The target was a GCN5 N-acetyltransferase from Alteromonadaceae: MLIREAQAFDIVDFNRIRNQLSDNTLPDDISISQNCYLNYLTKYGKGWVAMQNNLITGYVICSKKESSIWALFVDQAHHRQGIGSALLTQAINWLNQNGINKVYLSTGQNSQAEHFYQKQGWQKGSLLNNGQVTYSLSTL

The starting binder was a 116-residue nanobody: EVQLVESGGGLVQAGGSLGLSCSASGLFFGIVSLGWYRQAPGKQREFVARIYDDGGPKYADTVKGRFTISRDNAKNTVYLQMNSLKPEDTAVYYCSSSTPTGGAYWGQGTLVTVSS

This is the structural model for those sequences.
């Protein structure tokens, strides 16, 4: 497993991996534009990709603008290989280096992702009106 | 908390115009876009218009040319200008925001009634 900084040419793989989520398929009218991804990879935050055999197996994008994990997705065929944890560590370290010591995210209620964050020590917060639950992590 | 508050709804005659606004406040986890949906009595909620972070708008075919979405980033507010209104535009209009993880935040809605 190799982890590197995300580049603009990786965006096609972000869409591929994101669209594989069975419980989180977005309506056609809620697509993420290339410019939106690019803003979060550059001026709002930073991103990393995990690679195996020259294939992207997961990605993380974090935001210093929102003190958050903006996106964390792992290819369904590569779950339970520590990819999510490794990507999350990269994002948290970068946020800490940028002065952010309490990090937020949201994820689907009763999802596998929720169990993942709980095992990583994230604190459960409120249920939102979109069916997601907030989580936070204090790193100092 | 995330809060989306709509305003500007009311009664208007067909052919008339009405402006809606939506004020966004609170903690937002990676908002991708802000937009409007509507729900007429007995119908499913439908997409109306959306504006992305880069200012690019998207419209449903049924409102193209009549509705204009815009945003004011300093006020965290999105606007929907509705012109040439028709009775079939009668609905509760909901402000929404989109996230990268597949969810959307919703406002409480504002009623627009277009009379013939």

Residues are numbered sequentially along each chain, without an antibody numbering scheme. Structures were computed rather than measured, as was whether an edit strengthened, weakened or maintained binding.

The site comprised a stretch of loop and helix from target Asp29 to Asn39, a strand surface bearing Trp70, Tyr104, Leu105 and Ser106, and a turn from Leu128 to Gln132. The binder's CDR2 loop faced the first region, CDR1 lay mainly against the strands, and CDR3 ran from target Arg18 and Trp70 to the turn. Each variant was made from, and compared with, the best design so far, called the template.

## Variant 1

R50W, D53L, T99D and A104Q were together predicted to diminish binding, and were discarded. Binder Asp53 had hydrogen-bonded to target Asn39, which a leucine side chain cannot do, while the other replaced residues had only grazed the target. The variant could not be placed reliably, so the cause remained open.

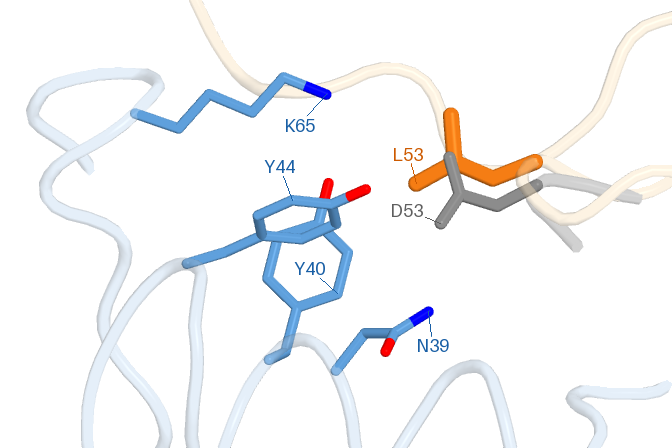
D53L overlaid on the template's pose, with the old side chain gray, the new one orange, and target Asn39, Tyr40 and Tyr44 blue. The close-ups each come from a single predicted structure, whose polar contacts are dashed; the discussion ignores those that don't recur across predictions.

## Variant 2

The pair F29S and A104S was computed to be unfavorable. In CDR1, Phe29 had rested against target Ser68, Tyr104, Leu105, Ser106 and Thr134. A small, polar serine probably left that surface uncovered, although no dependable model of the complex emerged.

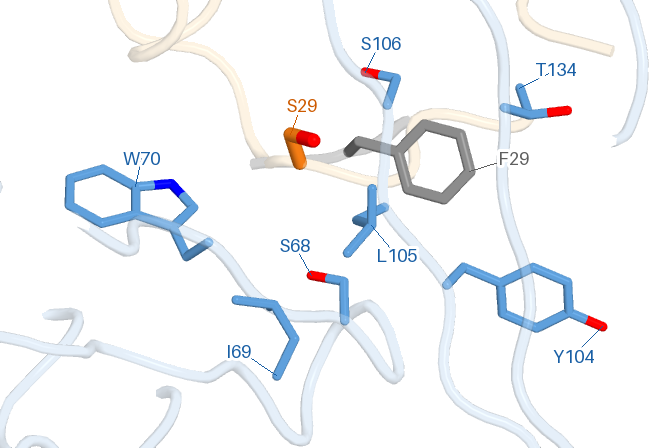
F29S beside target Ser68, Tyr104, Leu105 and Ser106.

## Variant 3

Combining G30I, D53M, D54N and P100T was expected to hurt. Binder Asp53 and Asp54 had hydrogen-bonded to target Asn39 and Asn35, and Pro100 had leaned on target Trp70. With every CDR altered and the binding arrangement uncertain, no single edit could be blamed.

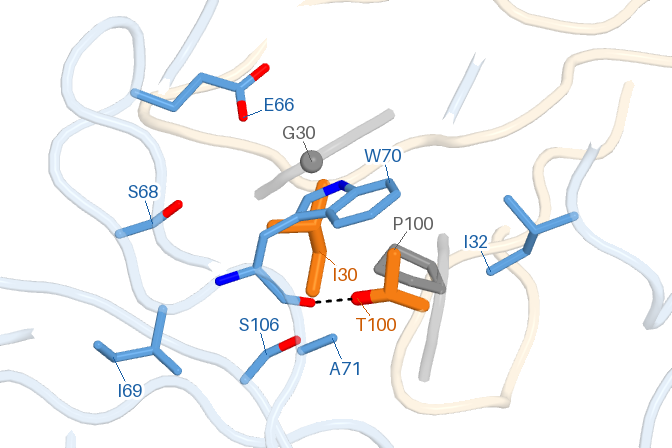
P100T and G30I near target Ile32, Glu66 and Trp70.

## Variant 4

G103E with Y105N was predicted to be harmful. The ring of binder Tyr105 had covered target Leu128 and Asn130, and Gly103 had lain beside the same turn. Losing the ring or adding a charged side chain may have disturbed this fit, but the new contacts could not be established.

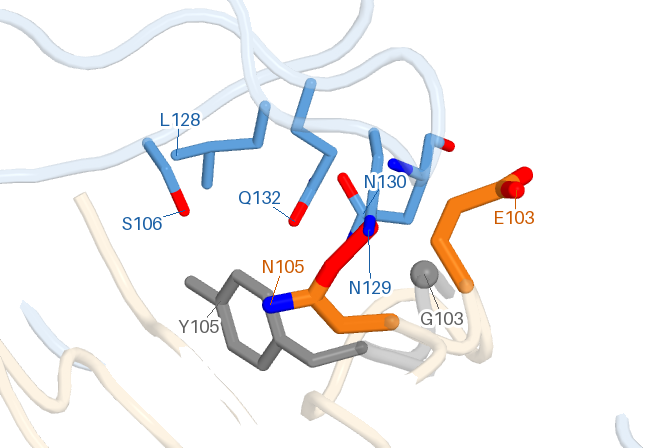
Y105N and G103E beside target Leu128, Asn130 and Gln132.

## Variant 5

The edits F29I, Y52S, P57T and T101Y were computed to be unfavorable as a group. They replaced the well-packed binder Phe29, along with Tyr52, which had hydrogen-bonded to the backbone of target Ser31, and Thr101, which had bonded to target Gln132. Without a trustworthy structure, their effects could not be told apart.

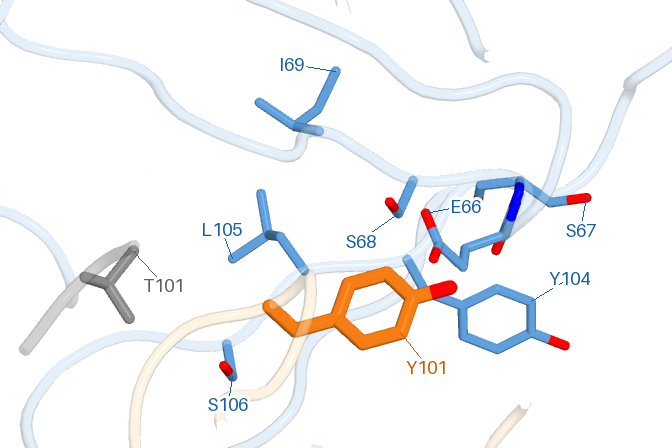
T101Y overlaid on the template's pose, near target Ile69, Leu105 and Ser106.

## Variant 6

F28V, G30D, T99D and P100L were predicted to diminish binding. Binder Gly30 had sat near target Glu66, so an aspartate there may have been repelled. Pro100, the partner of target Trp70, was also replaced, and the variant had no well-defined position on the target.

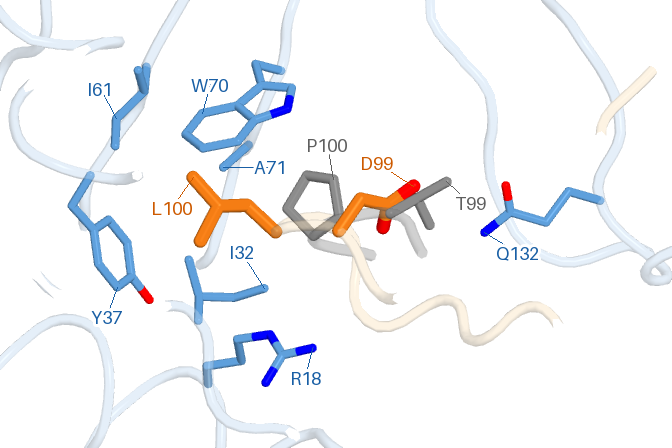
P100L and T99D among target Arg18, Trp70 and Gln132.

## Variant 7

Together, F28W, D54N, T101P and G103S were expected to hurt, and the starting design remained the template. Proline at binder position 101 removed the threonine that had bonded to target Gln132, and may also have constrained CDR3. The modelled complex was too uncertain to confirm this.

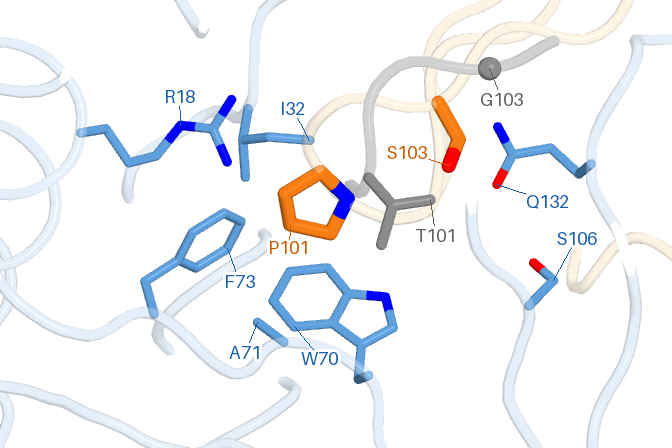
T101P and G103S near target Trp70, Ser106 and Gln132.

## Variant 8

P100V and Y105F were predicted to boost binding, and both entered the template. Binder Val100 kept the backbone hydrogen bond to target Arg18 and the contact with Trp70, while also reaching Ile32, Ala71 and Phe73. Its branched hydrocarbon side chain appeared to suit this nonpolar patch.

Binder Phe105 lay against target Asn129 as well as Leu128 and Asn130, and the backbone hydrogen bond to Asn129 passed from binder Trp106 to Val2. Either edit could have supplied the gain.

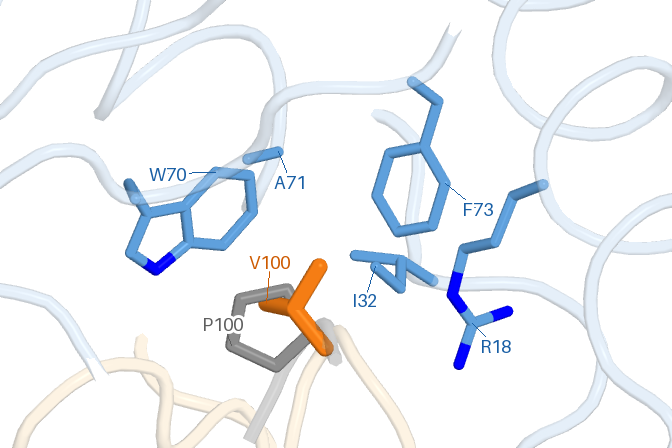
P100V with target Arg18, Ile32, Trp70, Ala71 and Phe73.

## Variant 9

The set V32I, T99N, T101Y and A104T was computed to be favorable and was carried forward. Binder Tyr101 hydrogen-bonded to the backbone of target Ile69, laid its ring on Leu105 and Ser106, and held Gln132 through its own backbone. Tyrosine's length and polar tip apparently let it span a gap that threonine could not.

Binder Asn99 also bonded to target Gln132, while Thr104 stayed peripheral. Binder Ile32 kept its contact with target Ile32 but exchanged Cys36 and Trp70 for Leu26 and Ile30. Elsewhere, binder Asp54 switched from target Asn35 to Ser33, and Val100 lost touch with target Ile32 and Ala71. T101Y had also appeared in variant 5, a reminder that a group's outcome need not reflect each member.

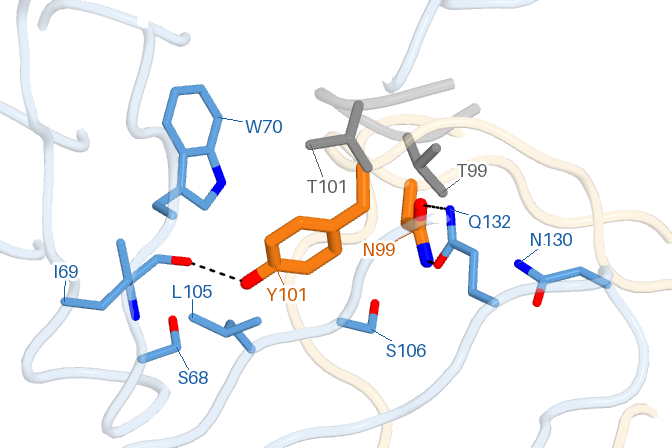
T101Y and T99N with target Ile69, Leu105, Ser106 and Gln132.

## Variant 10

Y101N with G103L was predicted to diminish binding sharply. Binder Asn101 found hydrogen bonds to target Asn24 and Ser106, but gave up the ring packing and the bonds to Ile69 and Gln132. Binder Leu103 pressed against target Gln132, and neighboring Gly102 lost its backbone bond to that residue. The new contacts seemed a poor substitute for the network around the tyrosine.

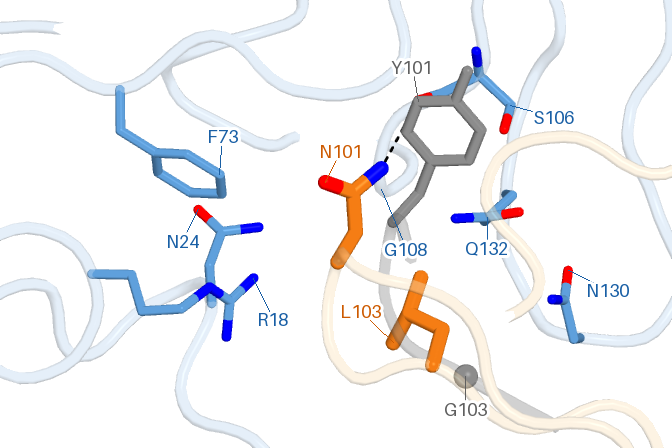
Y101N and G103L near target Asn24, Ser106 and Gln132.

## Variant 11

On its own, D54G was predicted to be helpful, and it joined the template. Binder Asp54 had hydrogen-bonded to target Ser33, whereas Gly54 bonded to Asn35 through its backbone. Binder Asp53 gained a backbone bond to target Ser33 and contact with Cys36. Glycine's small size and flexibility probably let CDR2 settle against the start of the helix.

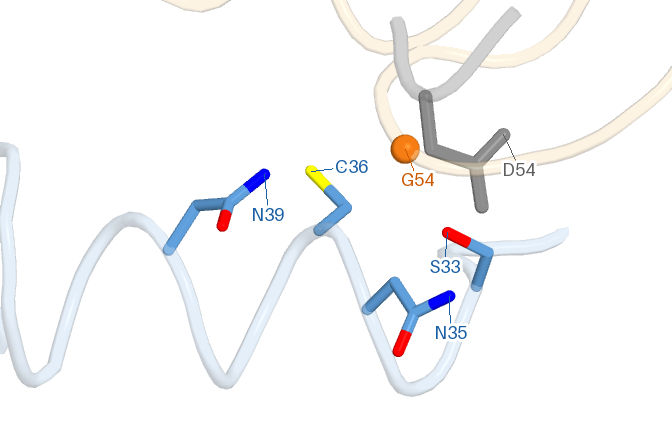
D54G beside target Ser33, Asn35 and Cys36.

## Variant 12

Y52T, N99T, Y101R and F105Y were expected to hurt and were set aside. Binder Tyr52 had bonded to the backbone of target Asp29 and touched Ile30, but the shorter threonine made no lasting contact. Binder Arg101 preserved the bonds to target Ile69 and Gln132 and added one to Ser106, yet lost the packing on Trp70, Leu105 and Ser106. Binder Tyr105 gained a bond to target Asn130. Extra hydrogen bonds apparently did not repay the lost aromatic contacts.

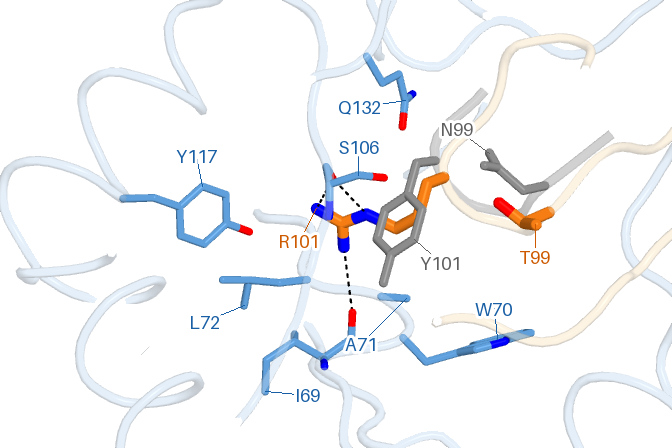
Y101R and N99T among target Ile69, Trp70, Ser106 and Gln132.

## Variant 13

The single edit Y52F was computed to be unfavorable, so tyrosine stayed. Binder Phe52 still touched target Ile30 but could not hydrogen-bond to the Asp29 backbone. Because only a hydroxyl was removed, this comparison pointed clearly to the value of that bond.

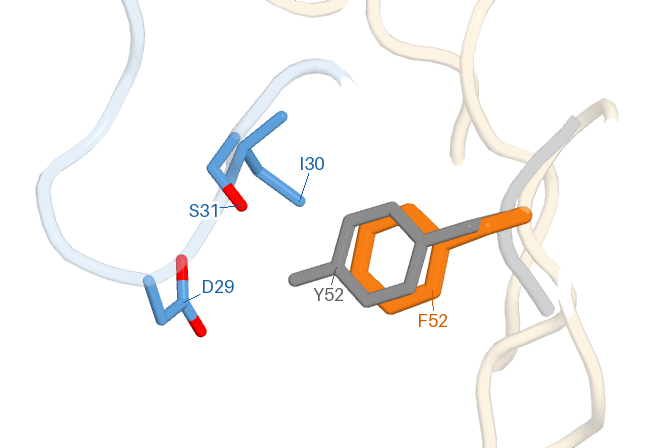
Y52F beside target Asp29, Ile30 and Ser31.

## Variant 14

Pairing G55E with F105I was predicted to be harmful, and neither was kept. Binder Ile105 reached only target Asn130, where the flat phenylalanine ring had also covered Leu128 and Asn129. Binder Glu55 met target Ser33, while Asp53 left Ser33 and Cys36 for a hydrogen bond to target Tyr44. Either disturbance could have outweighed the packing gained elsewhere.

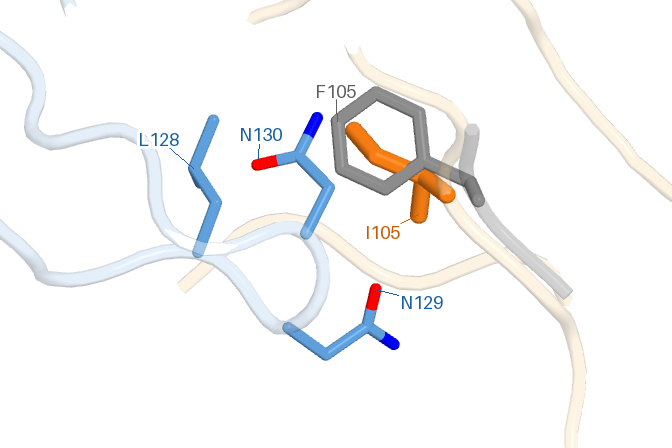
F105I against target Leu128, Asn129 and Asn130.

## Variant 15

F28I and F29L were expected to help, and the variant became the template. Binder position 28 had no stable target contact before or after. Binder Leu29 remained on target Tyr104 and Leu105 but lacked phenylalanine's contact with Glu66. These contacts did not explain the gain.

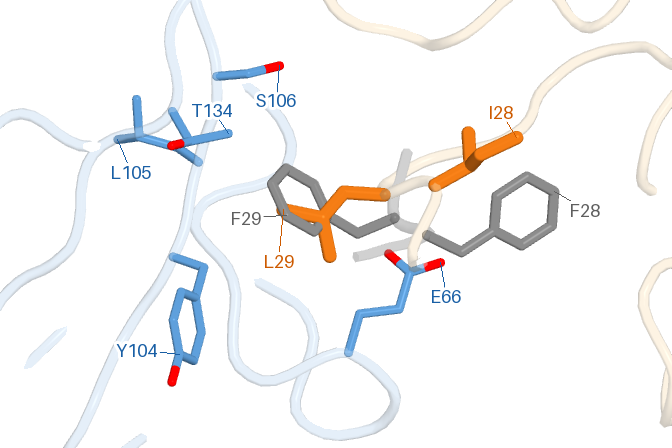
F29L and F28I with target Glu66, Tyr104 and Leu105.

## Variant 16

G30F with G102I was computed to be strongly unfavorable. Binder Gly30 had made a backbone hydrogen bond to target Glu66, and Gly102 had lain close to target Arg18, Gln132 and the loop from Asn24 to Pro27. No reliable complex was obtained, but bulky side chains plausibly lacked room or distorted the binder's loops.

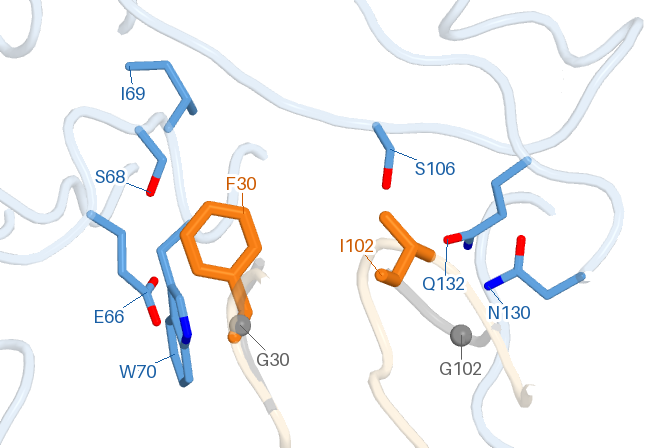
G102I and G30F overlaid on the template's pose, near target Glu66, Trp70 and Gln132.

## The resulting design

Variant 15 was the best design, predicted to bind far better than the start. It carried F28I, F29L, V32I, D54G, T99N, P100V, T101Y, A104T and Y105F.

Its sequence was: EVQLVESGGGLVQAGGSLGLSCSASGLILGIISLGWYRQAPGKQREFVARIYDGGGPKYADTVKGRFTISRDNAKNTVYLQMNSLKPEDTAVYYCSSSNVYGGTFWGQGTLVTVSS

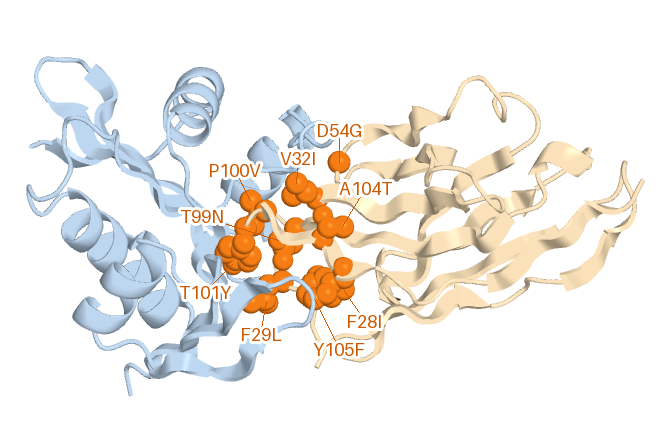
The final complex, with the target pale blue, the binder pale orange, and side chains that differ from the start as orange spheres.

The predictions favored a binder that combined nonpolar packing with hydrogen bonds involving the backbone. In CDR3, this meant valine at 100 against target Trp70, tyrosine at 101 reaching across the strands to target Ile69, and phenylalanine at 105 over the turn, with asparagine at 99 near target Gln132. In CDR1, they favored leucine at 29 on target Tyr104 and Leu105, and isoleucine at 32 among the target's nonpolar loop residues. These preferences came from grouped edits. The most direct evidence lay in CDR2, where single edits supported the tyrosine hydroxyl at 52 and glycine at 54. Nearby, binder Tyr37 and Arg50 held target Asp29 through a hydrogen bond and a salt bridge.

The predictions went against variants that removed the rings at binder positions 52, 101 or 105, put a small polar residue at 29, or added side chains to the glycines at 30, 55, 102 and 103.